The starting design is a nanobody (VHH) of 113 residues, modelled against a DUF503 domain-containing protein from Calditrichota. Every effect on binding described here is a judgement drawn from a predicted structure of the interface, with neither structures nor outcomes measured.

Target sequence: MIVGILELELYLSGSDSLKYKRMILRSLRDRLRKKLNVSVAETALQEKWQRARLGIAVVSNRRAHADEVLQKAFALVDSVNEAEIIDHGFEYK

Starting nanobody: DVQLQASGGGSVQAGGSLRLSCVASQNISSLYTLGWYRQVPGSQRERVALIWEDTLIYAGSVEGRFTISRDNAKNSIYLQMNNLKPEDSAVYYCRALYGKIYWGQGTQVTVSS

This is the structural model for those sequences.
């Protein structure tokens, strides 16, 4: 069993409130879950208006499949104009 | 690691055109998200154009004037910039994303009125 983990730190330059940030993050989580069937949670920086840390996880029986899913998640998050990836990390357990 | 080398910057009068090129040190497959970003001193770097999967995404300020493209045979990414305006003056960077984020060195674009 392989658990693939992608952690991202995001900068949301247009965010002026926690409400706006949460709206952006909810939209992003919904897209990630629907398109890629991954688990998504905000793991830190919940109190920051313009920063967020997201954890994305997938379970697979093959490392190559888990990596493919996480690479698509990485690219999907990158495609969102409202959020900039400022740090990232891939891990496989 | 992928090394990216951007070129094609220069000075041009408003209304003119420039084409930026970015050559990758190794094969950039269709799995890469490819883009051009720009930065004016004292400001945050901003996205100009992106190739994400089969989708081309542009900043509103450049839509209809700029075109991003790729040439896989030459491991190259291009930005065709038409109808240039003084506000397009910036240092332009190419960028590739797969597994990590790779940045090219900047190329200066200066548009005079």
């Amino acid at each position: 069993m392989i658990v693939g983990i992608l952690e991202l730190e995001l900068y949301l330059s247009g965010s002026d409130s926690l409400k706006y940030k949460r709206m952006i993050l909810r939209s992003l989580r919904d897209r990630l879950r629907k398109k890629l069937n991954v688990s998504v949670a905000e793991t830190a920086l919940q109190e920051k208006w313009q920063r967020a840390r997201l954890g994305i996880a997938v379970v697979s029986n093959r490392r190559a499949h888990a990596d493919e899913v996480l690479q698509k998640a990485f690219a999907l998050v990158d495609s969102v104009n409202e959020a900039e990836i400022i740090d990232h990390g891939f891990e496989y357990k | 690691d992928v090394q990216l080398q951007a070129s094609g910057g220069g000075s041009v009068q408003a209304g003119g055109s420039l084409r930026l090129s970015c050559v990758a040190s190794q094969n950039i497959s269709s799995l890469y998200t490819l883009g051009w970003y720009r930065q004016v001193p004292g400001s945050q770097r901003e996205r100009v154009a992106l190739i994400w999967e089969d989708t081309l995404i542009y900043a509103g300020s450049v839509e209809g004037r700029f075109t991003i493209s790729r040439d896989n045979a030459k491991n190259s990414i291009y930005l065709q910039m038409n109808n240039l305006k003084p506000e397009d003056s910036a240092v332009y960077y190419c960028r590739a994303l797969y597994g990590k984020i790779y940045w090219g060195q900047g190329t200066q674009v200066t548009v005079s009125s």

Residues are numbered sequentially along each chain, not by an antibody scheme.

The nanobody lies along the target helix that carries Gln71, Phe74, Ala75, Asp78 and Ser79. From CDR3, Arg95 forms a salt bridge with Asp78, while Leu97, Tyr98, Gly99 and Ile101 touch the helix, with Ile101 also reaching the target's Ile85. From CDR2, Leu50 and Trp52 rest against Ser79, and Glu53 pairs with the target's Lys35. In the framework, Arg47 hydrogen-bonds to the helix backbone and Gln44 to the target's Tyr11.

Each trial mutates the best design so far, called the parent, and is compared with it.

## Trial 1: G99W

What happens when the binder's Gly99, in CDR3, becomes tryptophan?

Prediction: G99W is expected to help, and is carried forward. Glycine offers only a backbone hydrogen bond to the target's Gln71. Tryptophan keeps it, adds another to His88, and packs against Asp67, Gln71 and Phe90. Its broad ring probably covers surface that glycine leaves bare.

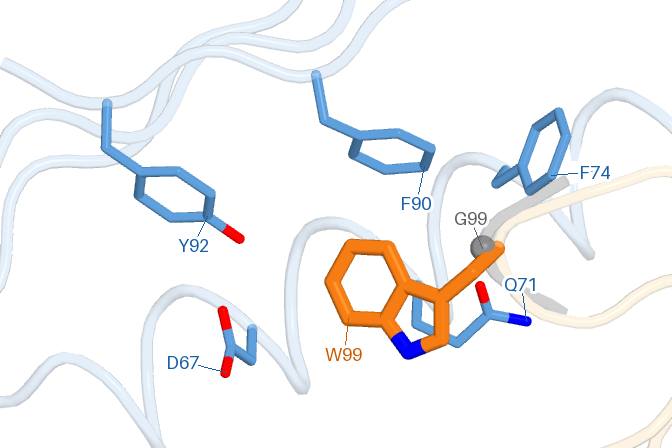
G99W beside target Asp67, Gln71, Phe74, Phe90 and Tyr92, with the old side chain gray, the new one orange and target residues blue. Each close-up shows one of several predicted models, with close polar atoms joined by dashes; the description keeps to bonds found in a majority of the models.

## Trial 2: R95T

How does threonine fare in place of CDR3's Arg95?

Prediction: R95T is expected to hurt badly, and the parent stays. Arginine pairs with the target's Asp78, whereas the variant yields no reliable docking. Short, uncharged threonine cannot make that salt bridge, which is the likely cause.

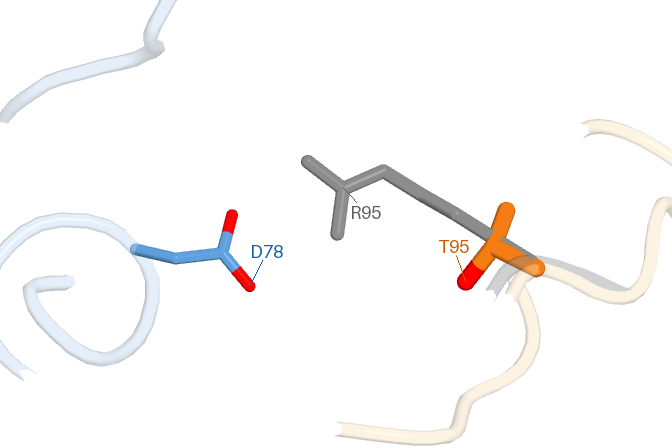
R95T overlaid on the parent's pose, with target Asp78.

## Trial 3: I57L

What follows from exchanging Ile57 in CDR2 for its isomer, leucine?

Prediction: The variant comes out behind and is dropped. Leucine packs against the target's Ser79, which isoleucine only grazes. However, the binder's Leu50 loses its packing on Ser79, and Trp52 and Leu97 lose contacts with the target's Ala75. The local gain seems to unsettle the neighbours.

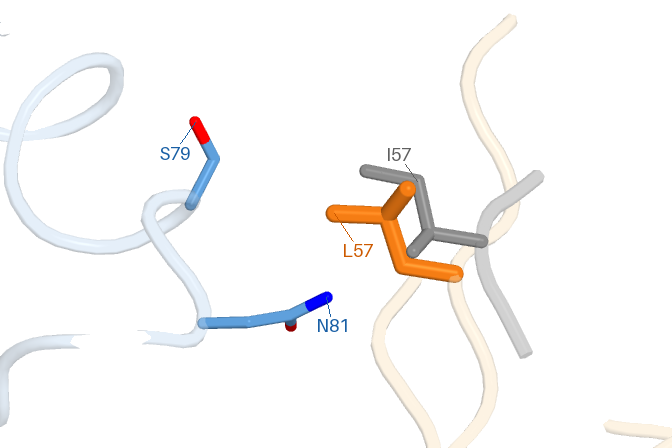
I57L near target Ser79 and Asn81.

## Trial 4: Y98S

What does shrinking CDR3's Tyr98 to serine do?

Prediction: Y98S is predicted to be neutral, so Tyr98 remains. Tyrosine packs against the target's Gln71, while serine just brushes Gln71 and Phe74. The binder's Trp52 and Trp99 lose hydrogen bonds, but its Tyr32 settles onto the target's Gln71, Lys72 and Ala75, perhaps compensating.

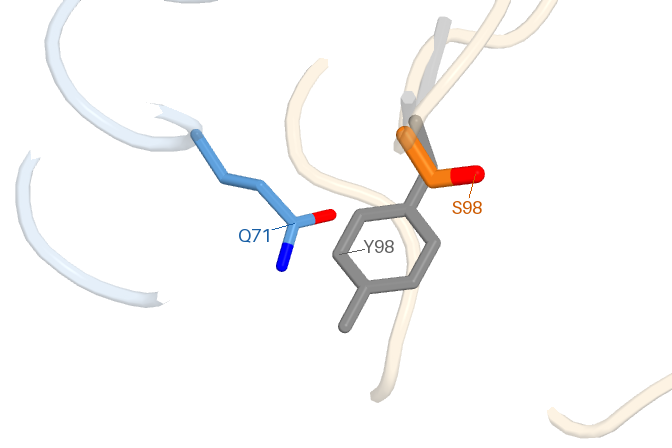
Y98S beside target Gln71.

## Trial 5: R95N

How does asparagine compare with the binder's Arg95?

Prediction: R95N is predicted to be strongly deleterious and is discarded. The parent's salt bridge to the target's Asp78 gives way to a complex that cannot be modelled with confidence. Asparagine can donate hydrogen bonds, but polarity without charge or reach appears insufficient.

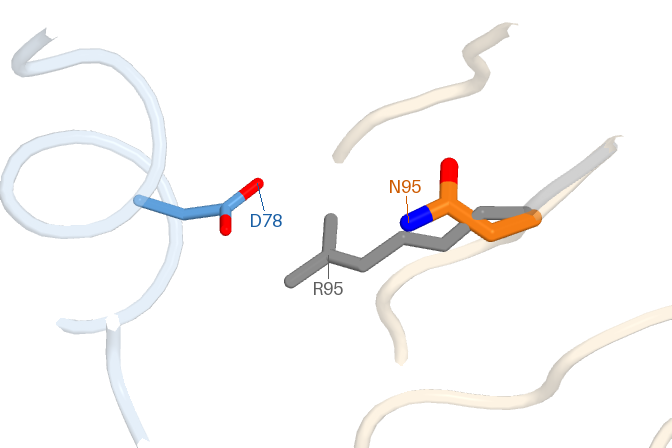
R95N overlaid on the parent's pose, with target Asp78.

## Trial 6: L50H

What if Leu50, in CDR2, becomes histidine?

Prediction: This variant is predicted to bind more weakly, and leucine stays. Leucine packs against the target's Ser79, but histidine hardly reaches it, and the binder's Trp52 loses its hydrogen bond to the backbone of target Ala75. A polar ring may fit this spot less snugly.

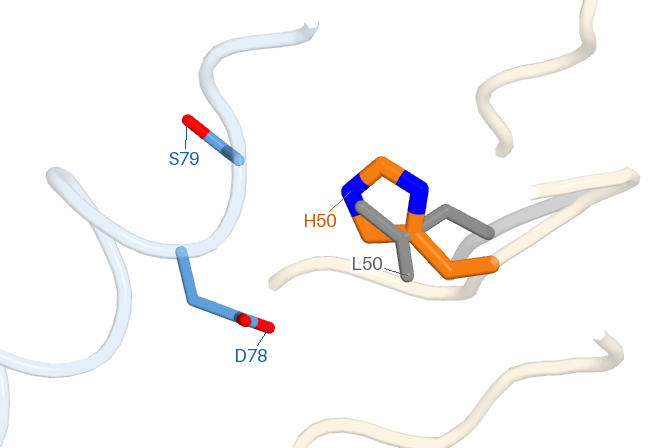
L50H near target Asp78 and Ser79.

## Trial 7: L97F

What comes of replacing CDR3's Leu97 with phenylalanine?

Prediction: L97F comes out ahead and joins G99W in the parent. Leucine lies against the target's Phe74, Ala75 and Asp78. Phenylalanine keeps Phe74 and shifts to Gln71 and Phe90, plausibly gaining from ring-to-ring packing. In CDR1, Tyr32 and Thr33 gain contacts with the helix, although Trp52 loses its hydrogen bond to target Ala75 and Ile101 leaves target Ile85.

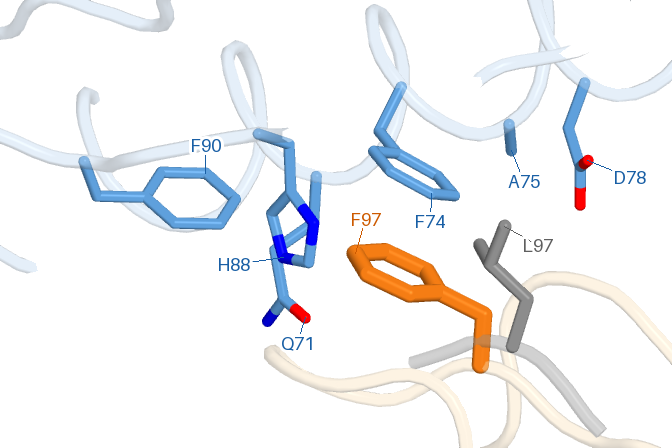
L97F among target Gln71, Phe74, Ala75, Asp78, His88 and Phe90.

## Trial 8: Y98F

What is the effect of removing the hydroxyl from the binder's Tyr98?

Prediction: No real change is expected, and the parent is retained. Phenylalanine only skims the target's Gln71, where tyrosine packs against it. Together with the serine result, this suggests that position 98 contributes little.

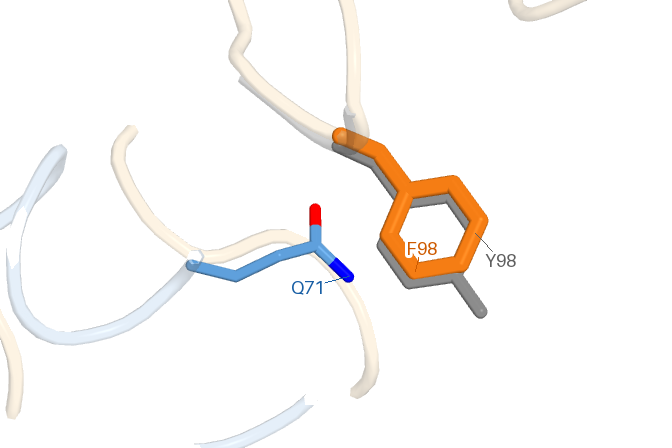
Y98F beside target Gln71.

## Trial 9: T33A, Y98R and I101Y

How do T33A in CDR1 and Y98R and I101Y in CDR3 perform together?

Prediction: The combination is predicted to bind more tightly, and all three are carried forward. Ala33 keeps threonine's packing on the target's Ala75 but gives up its contacts with Asp78, including a hydrogen bond. Tyr101 retains isoleucine's contact with Phe74 and also packs against and hydrogen-bonds to Asp78. Arg98 makes only glancing contact with Gln71, where tyrosine packs.

Elsewhere, the binder's Arg47 moves toward target Ser79, Trp52 trades Ser79 for Leu36, and Glu53 loses its salt bridge to Lys35. Tyr101 may take over Thr33's role at Asp78, but no single mutation can be credited.

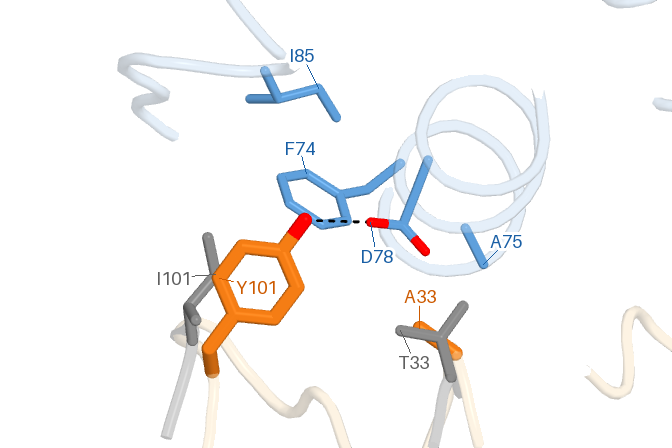
I101Y and T33A near target Phe74, Ala75, Asp78 and Ile85.

## Trial 10: E53D

What happens when CDR2's Glu53 is shortened to aspartate?

Prediction: E53D comes out level, so glutamate stays. In this parent, Glu53 packs against the target's Lys72 and forms a salt bridge with it, while aspartate scarcely makes contact. That ion pair appears dispensable.

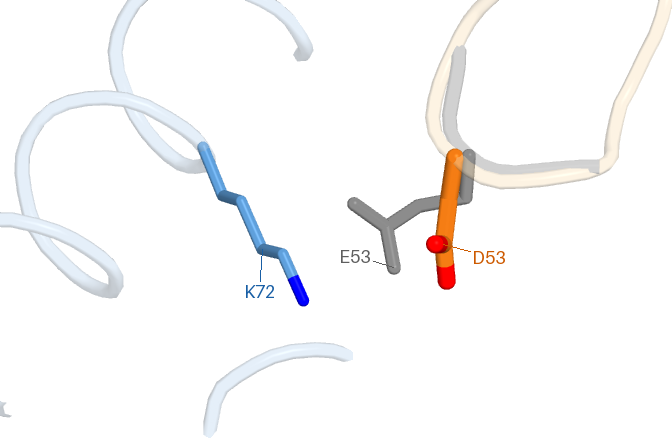
E53D beside target Lys72.

## Trial 11: L50Y, R95Y and F97M

What results from combining L50Y in CDR2 with R95Y and F97M in CDR3?

Prediction: The set falls far behind and is dropped, with no dependable binding pose. In the parent, these positions pack on the target's Ser79, pair with Asp78, and pack on Phe74, His88 and Phe90, respectively. Losing Arg95 could suffice, given the earlier trials, but the effects cannot be separated.

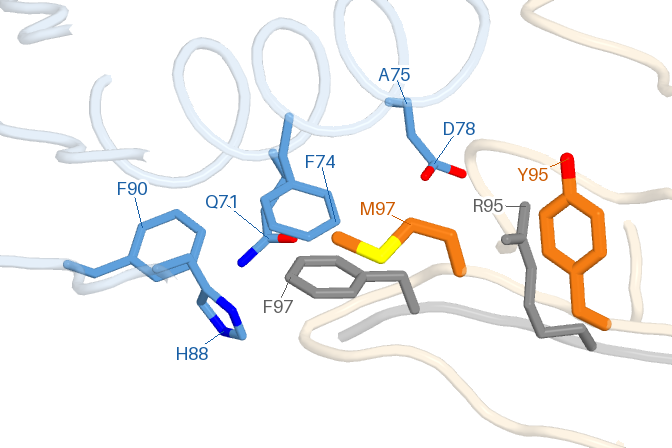
F97M and R95Y with target Gln71, Phe74, Ala75, Asp78, His88 and Phe90.

## Trial 12: R95W

How does tryptophan do at the binder's position 95?

Prediction: R95W is expected to hurt severely, and arginine stays. The binder can no longer be placed with confidence. Tryptophan is large but has no charge to offer the target's Asp78, so bulk seems no substitute for the salt bridge.

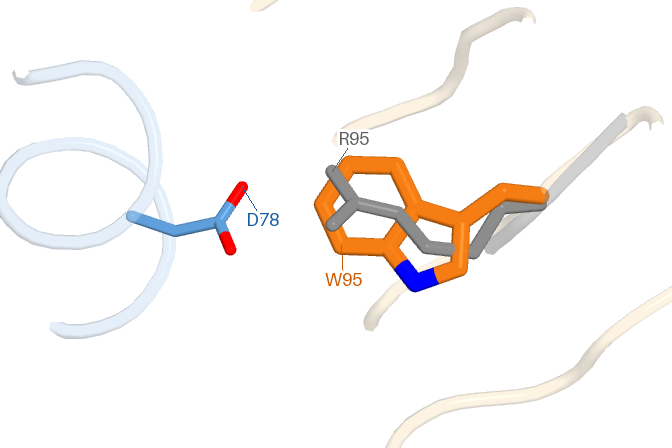
R95W overlaid on the parent's pose, with target Asp78.

## Trial 13: Y32I, A33R and Y101H

What do Y32I and A33R in CDR1 do alongside Y101H in CDR3?

Prediction: This variant is predicted to bind far more weakly and is set aside; no trustworthy pose emerges. In the parent, Tyr32 covers the target's Gln71 and Lys72, Ala33 meets Ala75, and Tyr101 engages Phe74 and Asp78. Arginine might crowd alanine's small space, though any of the three could be responsible.

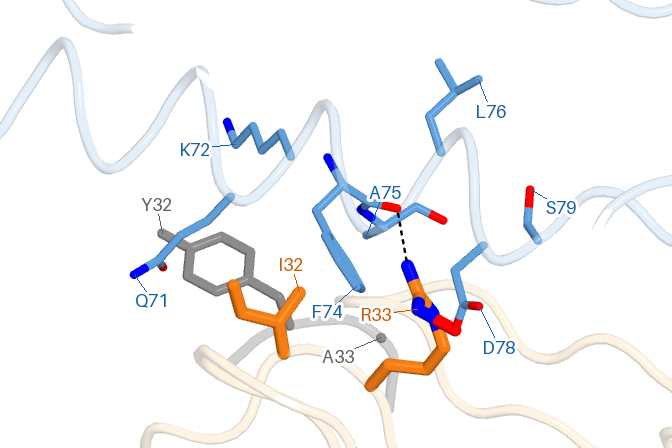
A33R and Y32I along the target helix, including Gln71, Lys72, Ala75 and Asp78.

## Trial 14: R95K

What if the binder's Arg95 becomes lysine?

Prediction: R95K is predicted to be neutral, and the parent is kept. Lysine preserves the salt bridge with the target's Asp78, though the binder's Arg47 loses its packing on Ser79. Set against threonine, asparagine and tryptophan, this points to a long, positively charged side chain as the requirement.

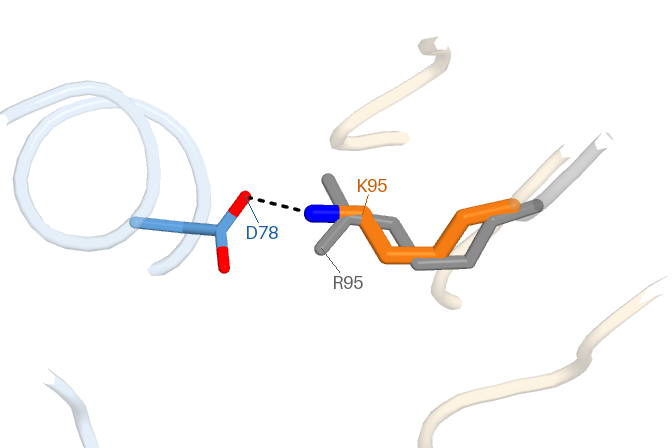
R95K beside target Asp78.

## Trial 15: Y101E

How does glutamate compare with Tyr101 in CDR3?

Prediction: Y101E is predicted to be highly deleterious and is not kept. Tyrosine packs against the target's Phe74 and Asp78 and hydrogen-bonds to the latter, while the variant's placement is uncertain. Glutamate probably both sacrifices hydrophobic packing and repels Asp78.

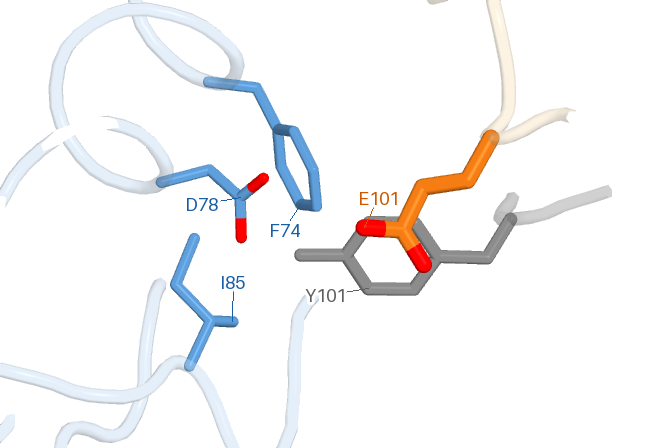
Y101E near target Phe74, Asp78 and Ile85.

## Trial 16: L50F

What does phenylalanine do in place of CDR2's Leu50?

Prediction: Binding is expected to be about the same, so leucine remains. Phenylalanine keeps the packing on the target's Ser79 and adds Asp78, without evident benefit. Since a ring is tolerated, histidine's poorer showing may reflect polarity more than size.

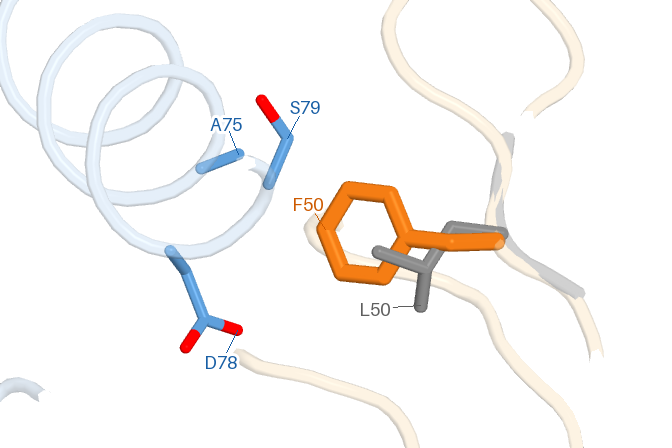
L50F near target Ala75, Asp78 and Ser79.

## What this target wants

The best design comes from trial 9 and carries T33A, L97F, Y98R, G99W and I101Y. Its interface is confidently modelled, and it is predicted to bind far more tightly than the starting nanobody.

Final nanobody: DVQLQASGGGSVQAGGSLRLSCVASQNISSLYALGWYRQVPGSQRERVALIWEDTLIYAGSVEGRFTISRDNAKNSIYLQMNNLKPEDSAVYYCRAFRWKYYWGQGTQVTVSS

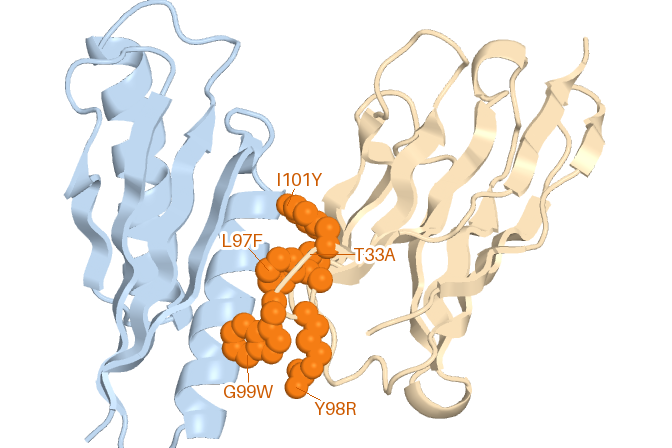
The final complex, with the target pale blue, the binder pale orange and side chains that differ from the start as orange spheres.

The predictions favor a positive charge at binder position 95, arginine or lysine, facing the target's Asp78. They also favor aromatic residues at 97 and 99, covering the patch formed by target Gln71, Phe74, His88 and Phe90. Position 101 suits a side chain that packs on Phe74, such as tyrosine, which also hydrogen-bonds to Asp78. Position 50 does best with leucine or phenylalanine against Ser79.

The binder's Tyr32, Ala33, Arg47 and Trp52 line the rest of the helix, though none is tested alone. Position 98 appears permissive, and 53 accepts either acidic residue. The changes to avoid, according to the predictions, are an uncharged residue at 95, glutamate at 101, histidine at 50 and leucine at 57.